Q: A lysine on one strand of the target, a DUF1330 domain-containing protein from Pseudomonadota, stands out in a site rich in alanines. What does an 80-residue minibinder make of that surface?

The target sequence is: MTSYIVVESNVLDAAKLAQYSQLAAPTVAKFGGKFIAKGASQSLYGKQLYANKAVIEFGSEQQAMDWYNSEEYQALIELRNQAMDSQFQLVSAPSQY

The starting binder is: SMMLVNELKRLLEEFKERAKTEEAFKYYVKKMREVIKAIIPSAPEKKTLEDALAAFDFFASEGESDLVAVAVEDTIEEAQ

This is the structural model for those sequences.
């Protein structure tokens, strides 16, 4: 079942964010993830608490969780938290019958 | 110098207003990059500006317009 990691963020340190992004991207790819949307969000309604959004598609919840919990990705979390204030959420595609 | 920093500020404002096509984006990225490189040799915090330039280059290569602007803003702040 296709699953999505939804990331919301505000930049804390642009230099560290560039470093984090360069190191994190190959870890996403290793577990079959693909960025299907990325960038500054445009507010259509409601309060915008985070300026940037990313959506990472995985073929399954297991692949998404394996990526997030991988040693390679987990090693980057300290740098991530210095680079951006963020929230990561997993959302799965609805069941198809 | 202050002249270079003021030029970078002007380019940044034009970038935010006008970089709506791939051609315009590339034009302003090139112009801003030239000015940033010219600022670095005389800056008291060269390493910090070099790091900001590397971030600028990365975000530009990714087409991340808002993050390009943040990297330029960081350069301006550090260079003042």
């Amino acid at each position: 079942m296709t699953s999505y990691i939804v990331v919301e963020s505000n930049v804390l340190d642009a230099a560290k964010l560039a470093q984090y992004s360069q190191l994190a991207a190959p870890t996403v790819a290793k577990f079959g993830g693909k960025f299907i949307a990325k960038g500054a969000s445009q507010s259509l309604y409601g309060k915008q608490l985070y300026a940037n959004k990313a959506v990472i598609e995985f073929g399954s919840e297991q692949q998404a969780m394996d990526w997030y919990n991988s040693e390679e990705y987990q090693a980057l979390i300290e740098l991530r938290n210095q680079a951006m204030d963020s929230q990561f959420q997993l959302v799965s595609a609805p069941s198809q019958y | 110098s202050m002249m270079l920093v003021n030029e970078l500020k002007r380019l940044l404002e034009e970038f935010k207003e006008r970089a709506k096509t791939e051609e315009a984006f590339k034009y302003y990225v090139k112009k801003m990059r030239e000015v940033i490189k010219a600022i670095i040799p005389s800056a008291p915090e060269k390493k910090t500006l070099e790091d900001a330039l590397a971030a600028f280059d990365f975000f530009a290569s990714e087409g991340e317009s808002d993050l390009v602007a943040v990297a330029v803003e960081d350069t301006i702040e550090e260079a003042q």

A: All structures and outcomes here come from computation, not from measurement. Glu64, in a binder loop, forms a salt bridge with that lysine, Lys38. The binder's third helix sets Phe58 and Phe59 against a target helix running through Ala14 to Gln22, and its fourth helix contributes Asp66 and Leu67.

Q: The first round is Phe58→Lys, replacing a ring that rests on target Ala18, Ser21 and Gln22. How would binding shift?

A: It would likely weaken sharply, and the start remains the current lead. No reliable bound arrangement emerges, perhaps because a flexible, charged chain cannot cover that patch as a flat ring does.

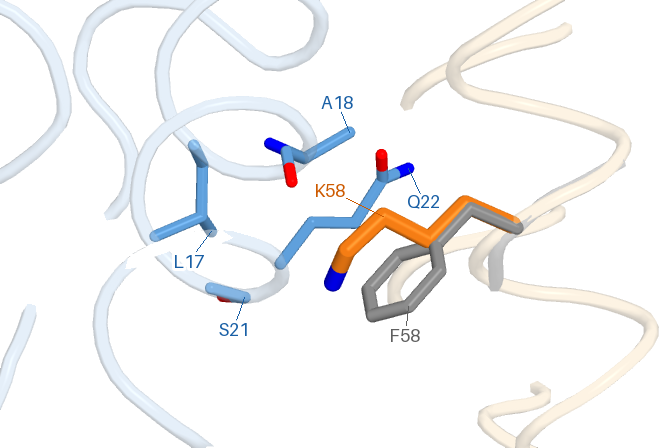
Phe58→Lys is laid onto the earlier pose, with the old side chain gray, the new one orange, and target Leu17, Ala18, Ser21 and Gln22 blue. These views use one predicted model apiece and draw its polar contacts as dashes; only those that persist from model to model count as bonds in the text.

Q: With Phe58→Ser at that same patch, does the binder attach better than before?

A: No, it is predicted to attach far less well, with no dependable placement. Serine is probably too short and polar to replace the ring.

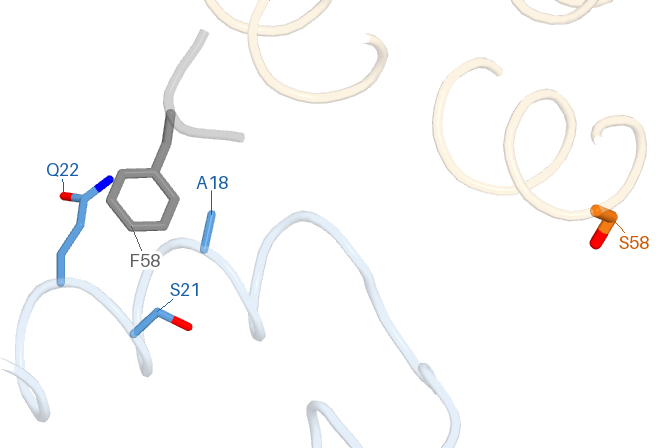
Phe58→Ser is overlaid on the earlier pose beside target Ala18, Ser21 and Gln22.

Q: Its neighbour Phe59 lies against target Ala14, Leu17 and Ala18. Can a Phe59→Val variant out-bind the current lead?

A: No, it falls far short in the predictions, and its position on the target is uncertain. Valine is also hydrophobic, but presumably lacks the reach to fill this nonpolar spot.

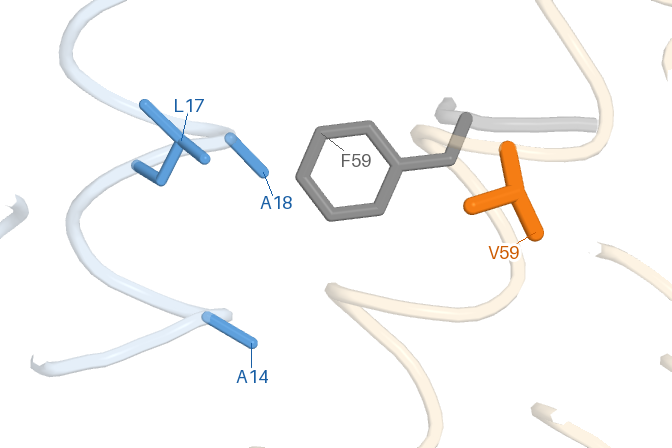
Phe59→Val appears with target Ala14, Leu17 and Ala18.

Q: Asp74, on the binder's fourth helix, only grazes target Ala14. How would binding shift with Asp74→Gln?

A: It would probably strengthen, so this becomes the current lead. Gln74 hydrogen-bonds to the target backbone at Leu12 and Ala14 and settles against Ala14. Its extra length and hydrogen-donating amide likely help, as may removing a negative charge near target Asp13.

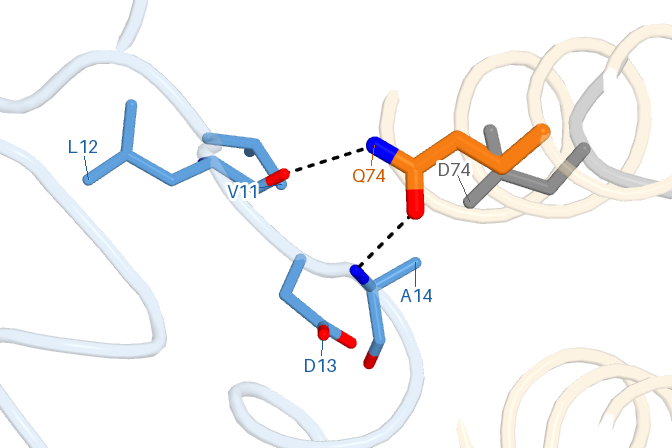
Asp74→Gln is shown with target Val11, Leu12, Asp13 and Ala14.

Q: With Gln74 in place, Phe59→Val again removes the ring from target Ala14, Leu17 and Ala18. Does the binder attach better?

A: No, modelled attachment is much poorer, again without a trustworthy complex. The new hydrogen bonds apparently cannot make up for that ring.

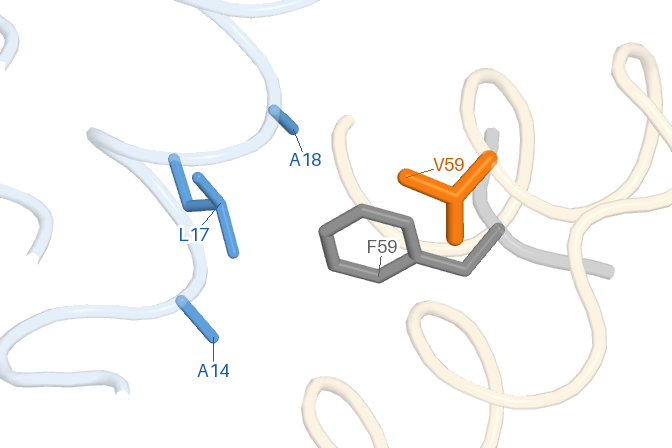
Phe59→Val is drawn beside target Ala14, Leu17 and Ala18.

Q: This round pairs Phe58→Arg, facing target Ala18, Ser21 and Gln22, with Leu67→Gly, where the leucine meets target Leu17. Can it out-bind the current lead?

A: No, it is expected to fall far short, and no clear binding mode appears. Arginine may share lysine's problem, while glycine removes a nonpolar contact and can loosen a helix. The blame cannot be divided between them.

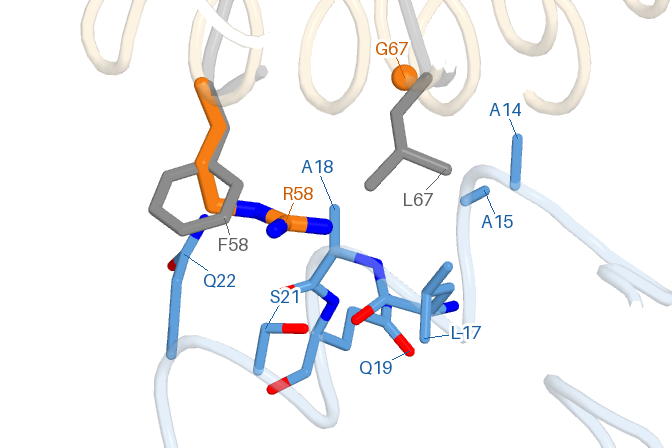
Phe58→Arg and Leu67→Gly are laid onto the earlier pose near target Ala14, Leu17, Ala18, Ser21 and Gln22.

Q: On the fourth helix, binder Asp66 contacts target Ala40, and binder Val70 contacts target Val11. How would binding shift with Asp66→Ser and Val70→Lys?

A: It would probably strengthen, and both swaps carry forward. Ser66 just brushes target Ala40 and Asn52, while Lys70 keeps the Val11 contact, plausibly through its hydrocarbon stem. Binder Gln74 gains hydrogen bonds to target Asp13 and the Ala15 backbone, giving up its Leu12 bond and its packing against Ala14. A less negative binder face may suit the area around Asp13, but neither swap can be credited alone.

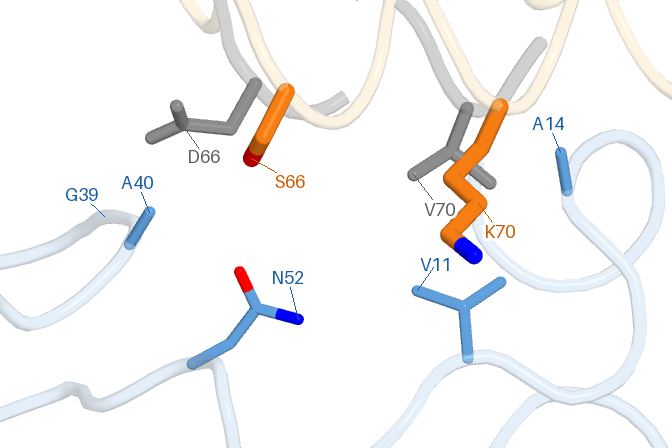
Asp66→Ser and Val70→Lys appear with target Val11, Ala14, Gly39, Ala40 and Asn52.

Q: Phe59→Pro alters the contact with target Ala14, Leu17 and Ala18, and Gln74→His replaces the amide bonded to target Asp13, Ala14 and Ala15. With both, does the binder attach better?

A: No, it is predicted to attach far less well and cannot be placed reliably. Proline removes the ring and may distort the third helix, and histidine may not reproduce glutamine's bonds.

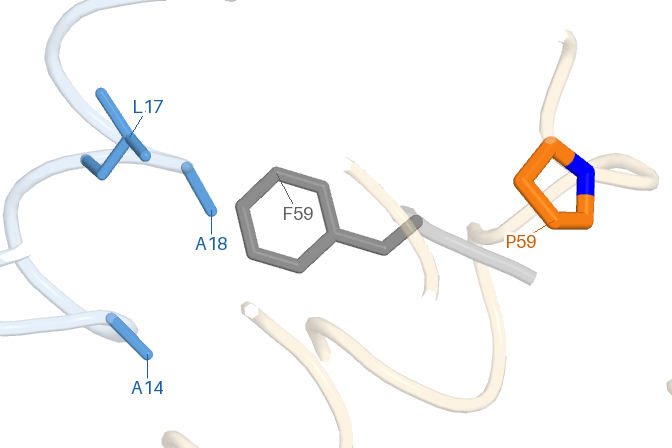
Phe59→Pro is overlaid on the earlier pose with target Ala14, Leu17 and Ala18.

Q: Asp51, on the binder's third helix, skims target Ala15 and Gln19, while Lys70 leans on target Val11. Can Asp51→Val with Lys70→Ile out-bind the current lead?

A: No, its computed binding falls short. Val51 grazes target Ala15, and Ile70 still meets Val11. Binder Gln74 regains its bond to target Leu12 but loses those to Asp13 and Ala15. Since the packing at position 70 survives, lysine's charge may matter, though the swap at 51 could also be responsible.

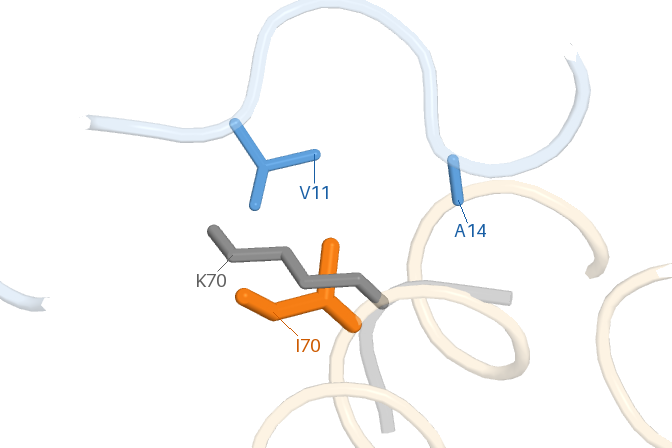
Lys70→Ile is shown beside target Val11 and Ala14.

Q: Asn6, on the binder's first helix, has no lasting contact with the target. How would binding shift with Asn6→Leu?

A: It would probably not shift, and the current lead keeps Asn6. Leucine finds no steady partner either, presumably because the position lies away from the interface.

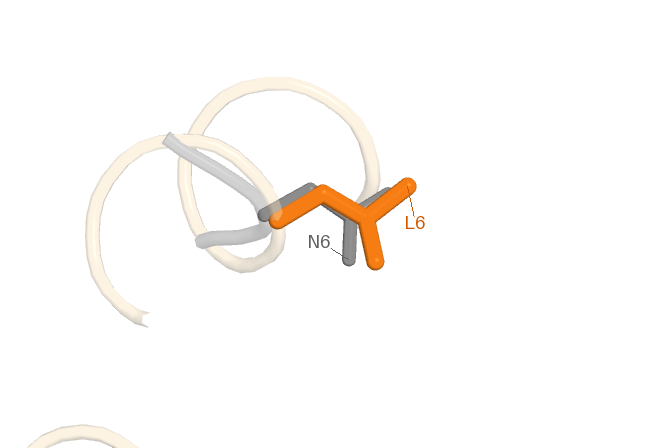
Asn6→Leu is shown with no target residue close enough to draw.

Q: Binder Ala55, on the third helix, lightly touches target Ala14, Ala15 and Ala18, and Gln74 bonds to target Asp13, Ala14 and Ala15. After Ala55→Ile and Gln74→Asn, does the binder attach better?

A: No, predicted attachment drops steeply, leaving no credible bound structure. Isoleucine may crowd the target helix, asparagine may be too short to reach glutamine's partners, or both.

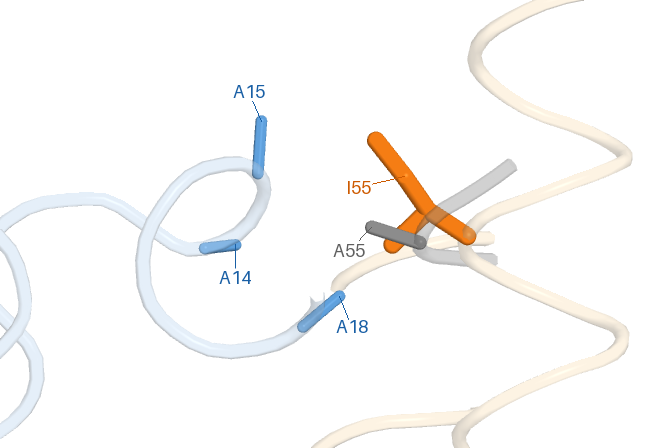
Ala55→Ile appears with target Ala14, Ala15 and Ala18.

Q: Take Phe58→Ile, opposite target Ala18, Ser21 and Gln22, together with Gln74→His at those same hydrogen bonds. Can that variant out-bind the current lead?

A: No, it falls far short as modelled, and its contacts are uncertain. Losing the ring fits the earlier results at 58, although histidine may contribute too.

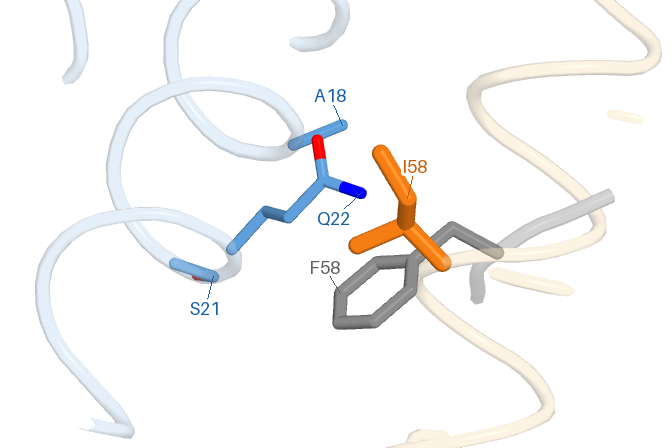
Phe58→Ile is drawn with target Ala18, Ser21 and Gln22.

Q: How would binding shift with Ala55→Leu alone, where alanine skims target Ala14, Ala15 and Ala18?

A: It would likely weaken greatly, with no convincing fit. As a single swap, it suggests that the helices approach too closely here for a larger side chain. A light contact need not mean spare room.

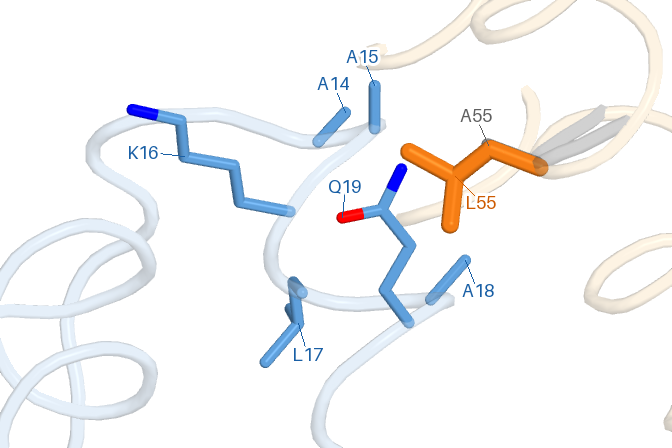
Ala55→Leu is laid onto the earlier pose along target Ala14 through Gln19.

Q: Ala71, on the binder's fourth helix, just reaches target Ala14. After Ala71→Phe, does the binder attach better?

A: No, it is expected to attach much less well, and its placement becomes unclear. The ring probably takes up space that target Ala14 needs.

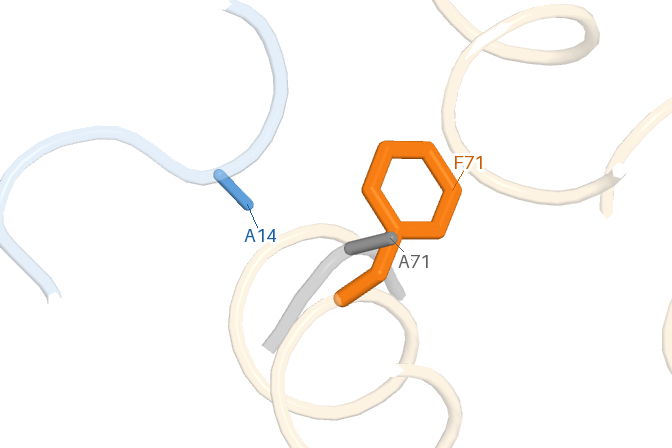
Ala71→Phe is shown next to target Ala14.

Q: This round combines Ala55→Leu, near target Ala14, Ala15 and Ala18, with Phe58→Leu, against target Ala18, Ser21 and Gln22. Can it out-bind the current lead?

A: No, predicted binding falls far short, without a reliable complex. Leu55 does comparable harm alone, so this says little about leucine at 58, except that it offers no rescue.

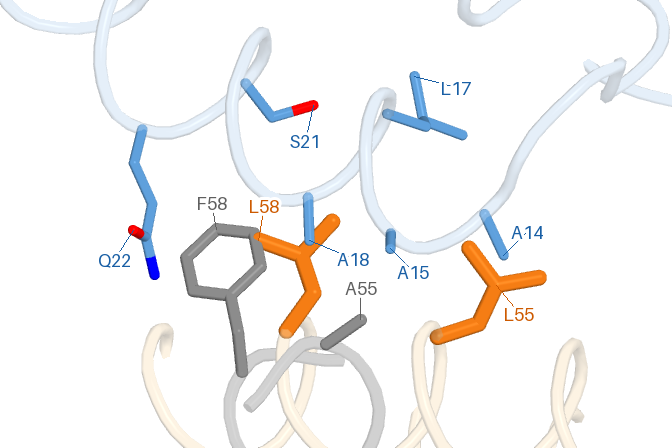
Ala55→Leu and Phe58→Leu appear with target Ala14, Ala15, Leu17, Ala18, Ser21 and Gln22.

Q: On the third helix, binder Ala52 grazes target Ala15, and Phe58 covers target Ala18, Ser21 and Gln22. How would binding shift with Ala52→Leu and Phe58→Tyr?

A: It would probably strengthen, and both swaps join the current lead. Tyr58 keeps the ring's contacts, and Leu52 lightly touches target Ala14 and Ala15. Binder Gln74 trades its bonds to target Asp13 and Ala15 for the Leu12 backbone. Tyrosine's hydroxyl may suit the polar end of the patch, and leucine may add some nonpolar cover, but the contacts do not settle which matters.

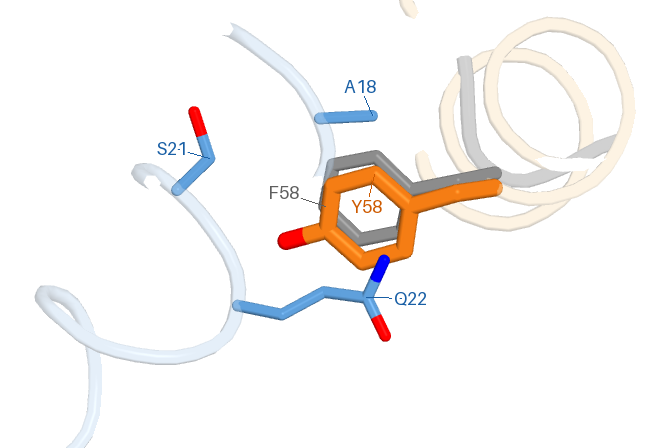
Phe58→Tyr is shown against target Ala18, Ser21 and Gln22.

Q: Binder Asp51 now brushes only target Ala15, and Tyr58 rests on target Ala18, Ser21 and Gln22. After Asp51→Glu and Tyr58→Trp, does the binder attach better?

A: No, it is predicted to attach less well, so neither swap stays. Glu51 still brushes target Ala15, while Trp58 keeps target Ala18 and Gln22 but loses Ser21. The larger ring may fit less neatly, though an effect of glutamate cannot be excluded.

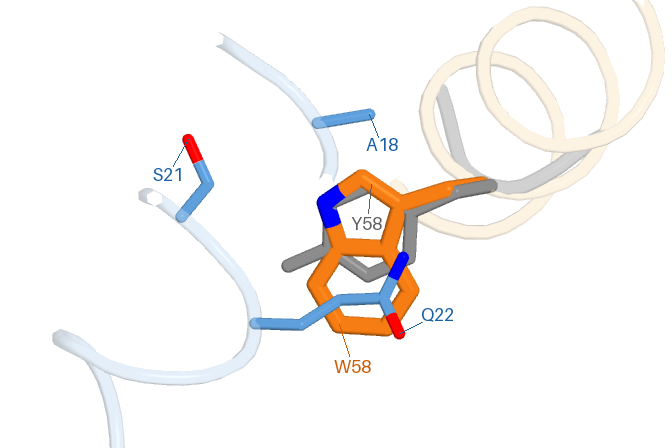
Tyr58→Trp appears beside target Ala18, Ser21 and Gln22.

Q: Which design ranks best overall?

A: The one carrying Ala52→Leu, Phe58→Tyr, Asp66→Ser, Val70→Lys and Asp74→Gln. Its predicted binding is far better than the start's, and its interface is modelled with confidence.

Its sequence is: SMMLVNELKRLLEEFKERAKTEEAFKYYVKKMREVIKAIIPSAPEKKTLEDLLAAFDYFASEGESSLVAKAVEQTIEEAQ

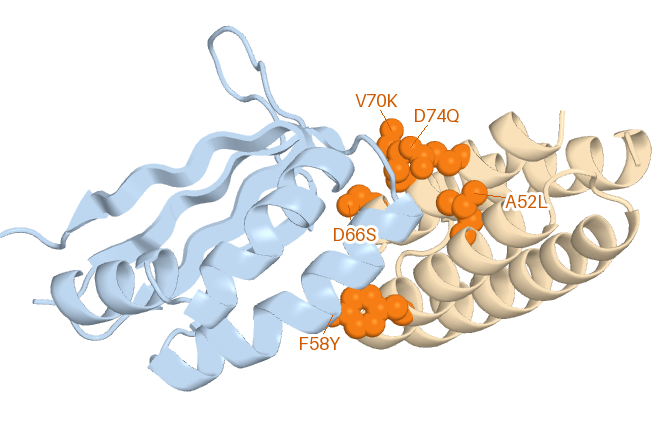
The whole final complex shows the target in pale blue and the binder in pale orange, with side chains that differ from the start as orange spheres.

Q: So what does this target want from a binder?

A: The predictions favor aromatic rings against the target helix: tyrosine or phenylalanine at binder position 58, over Ala18, Ser21 and Gln22, and phenylalanine at 59, over Ala14, Leu17 and Ala18. They also favor glutamine at 74, bonding to the target backbone at Leu12 and Ala14.

Binder Lys70 against target Val11, Leu67 against target Leu17, and Glu64 paired with target Lys38 complete the interface. The evidence is thinner there, since positions 67 and 70 change only alongside other swaps and 64 never changes. Ser66, Leu52 and the choice of tyrosine over phenylalanine are likewise supported only as parts of pairs.

The predictions argue against giving up either ring, and more tentatively against tryptophan at 58. They also argue against bulk at 55 and 71, where alanine appears to let the binder sit close to the target.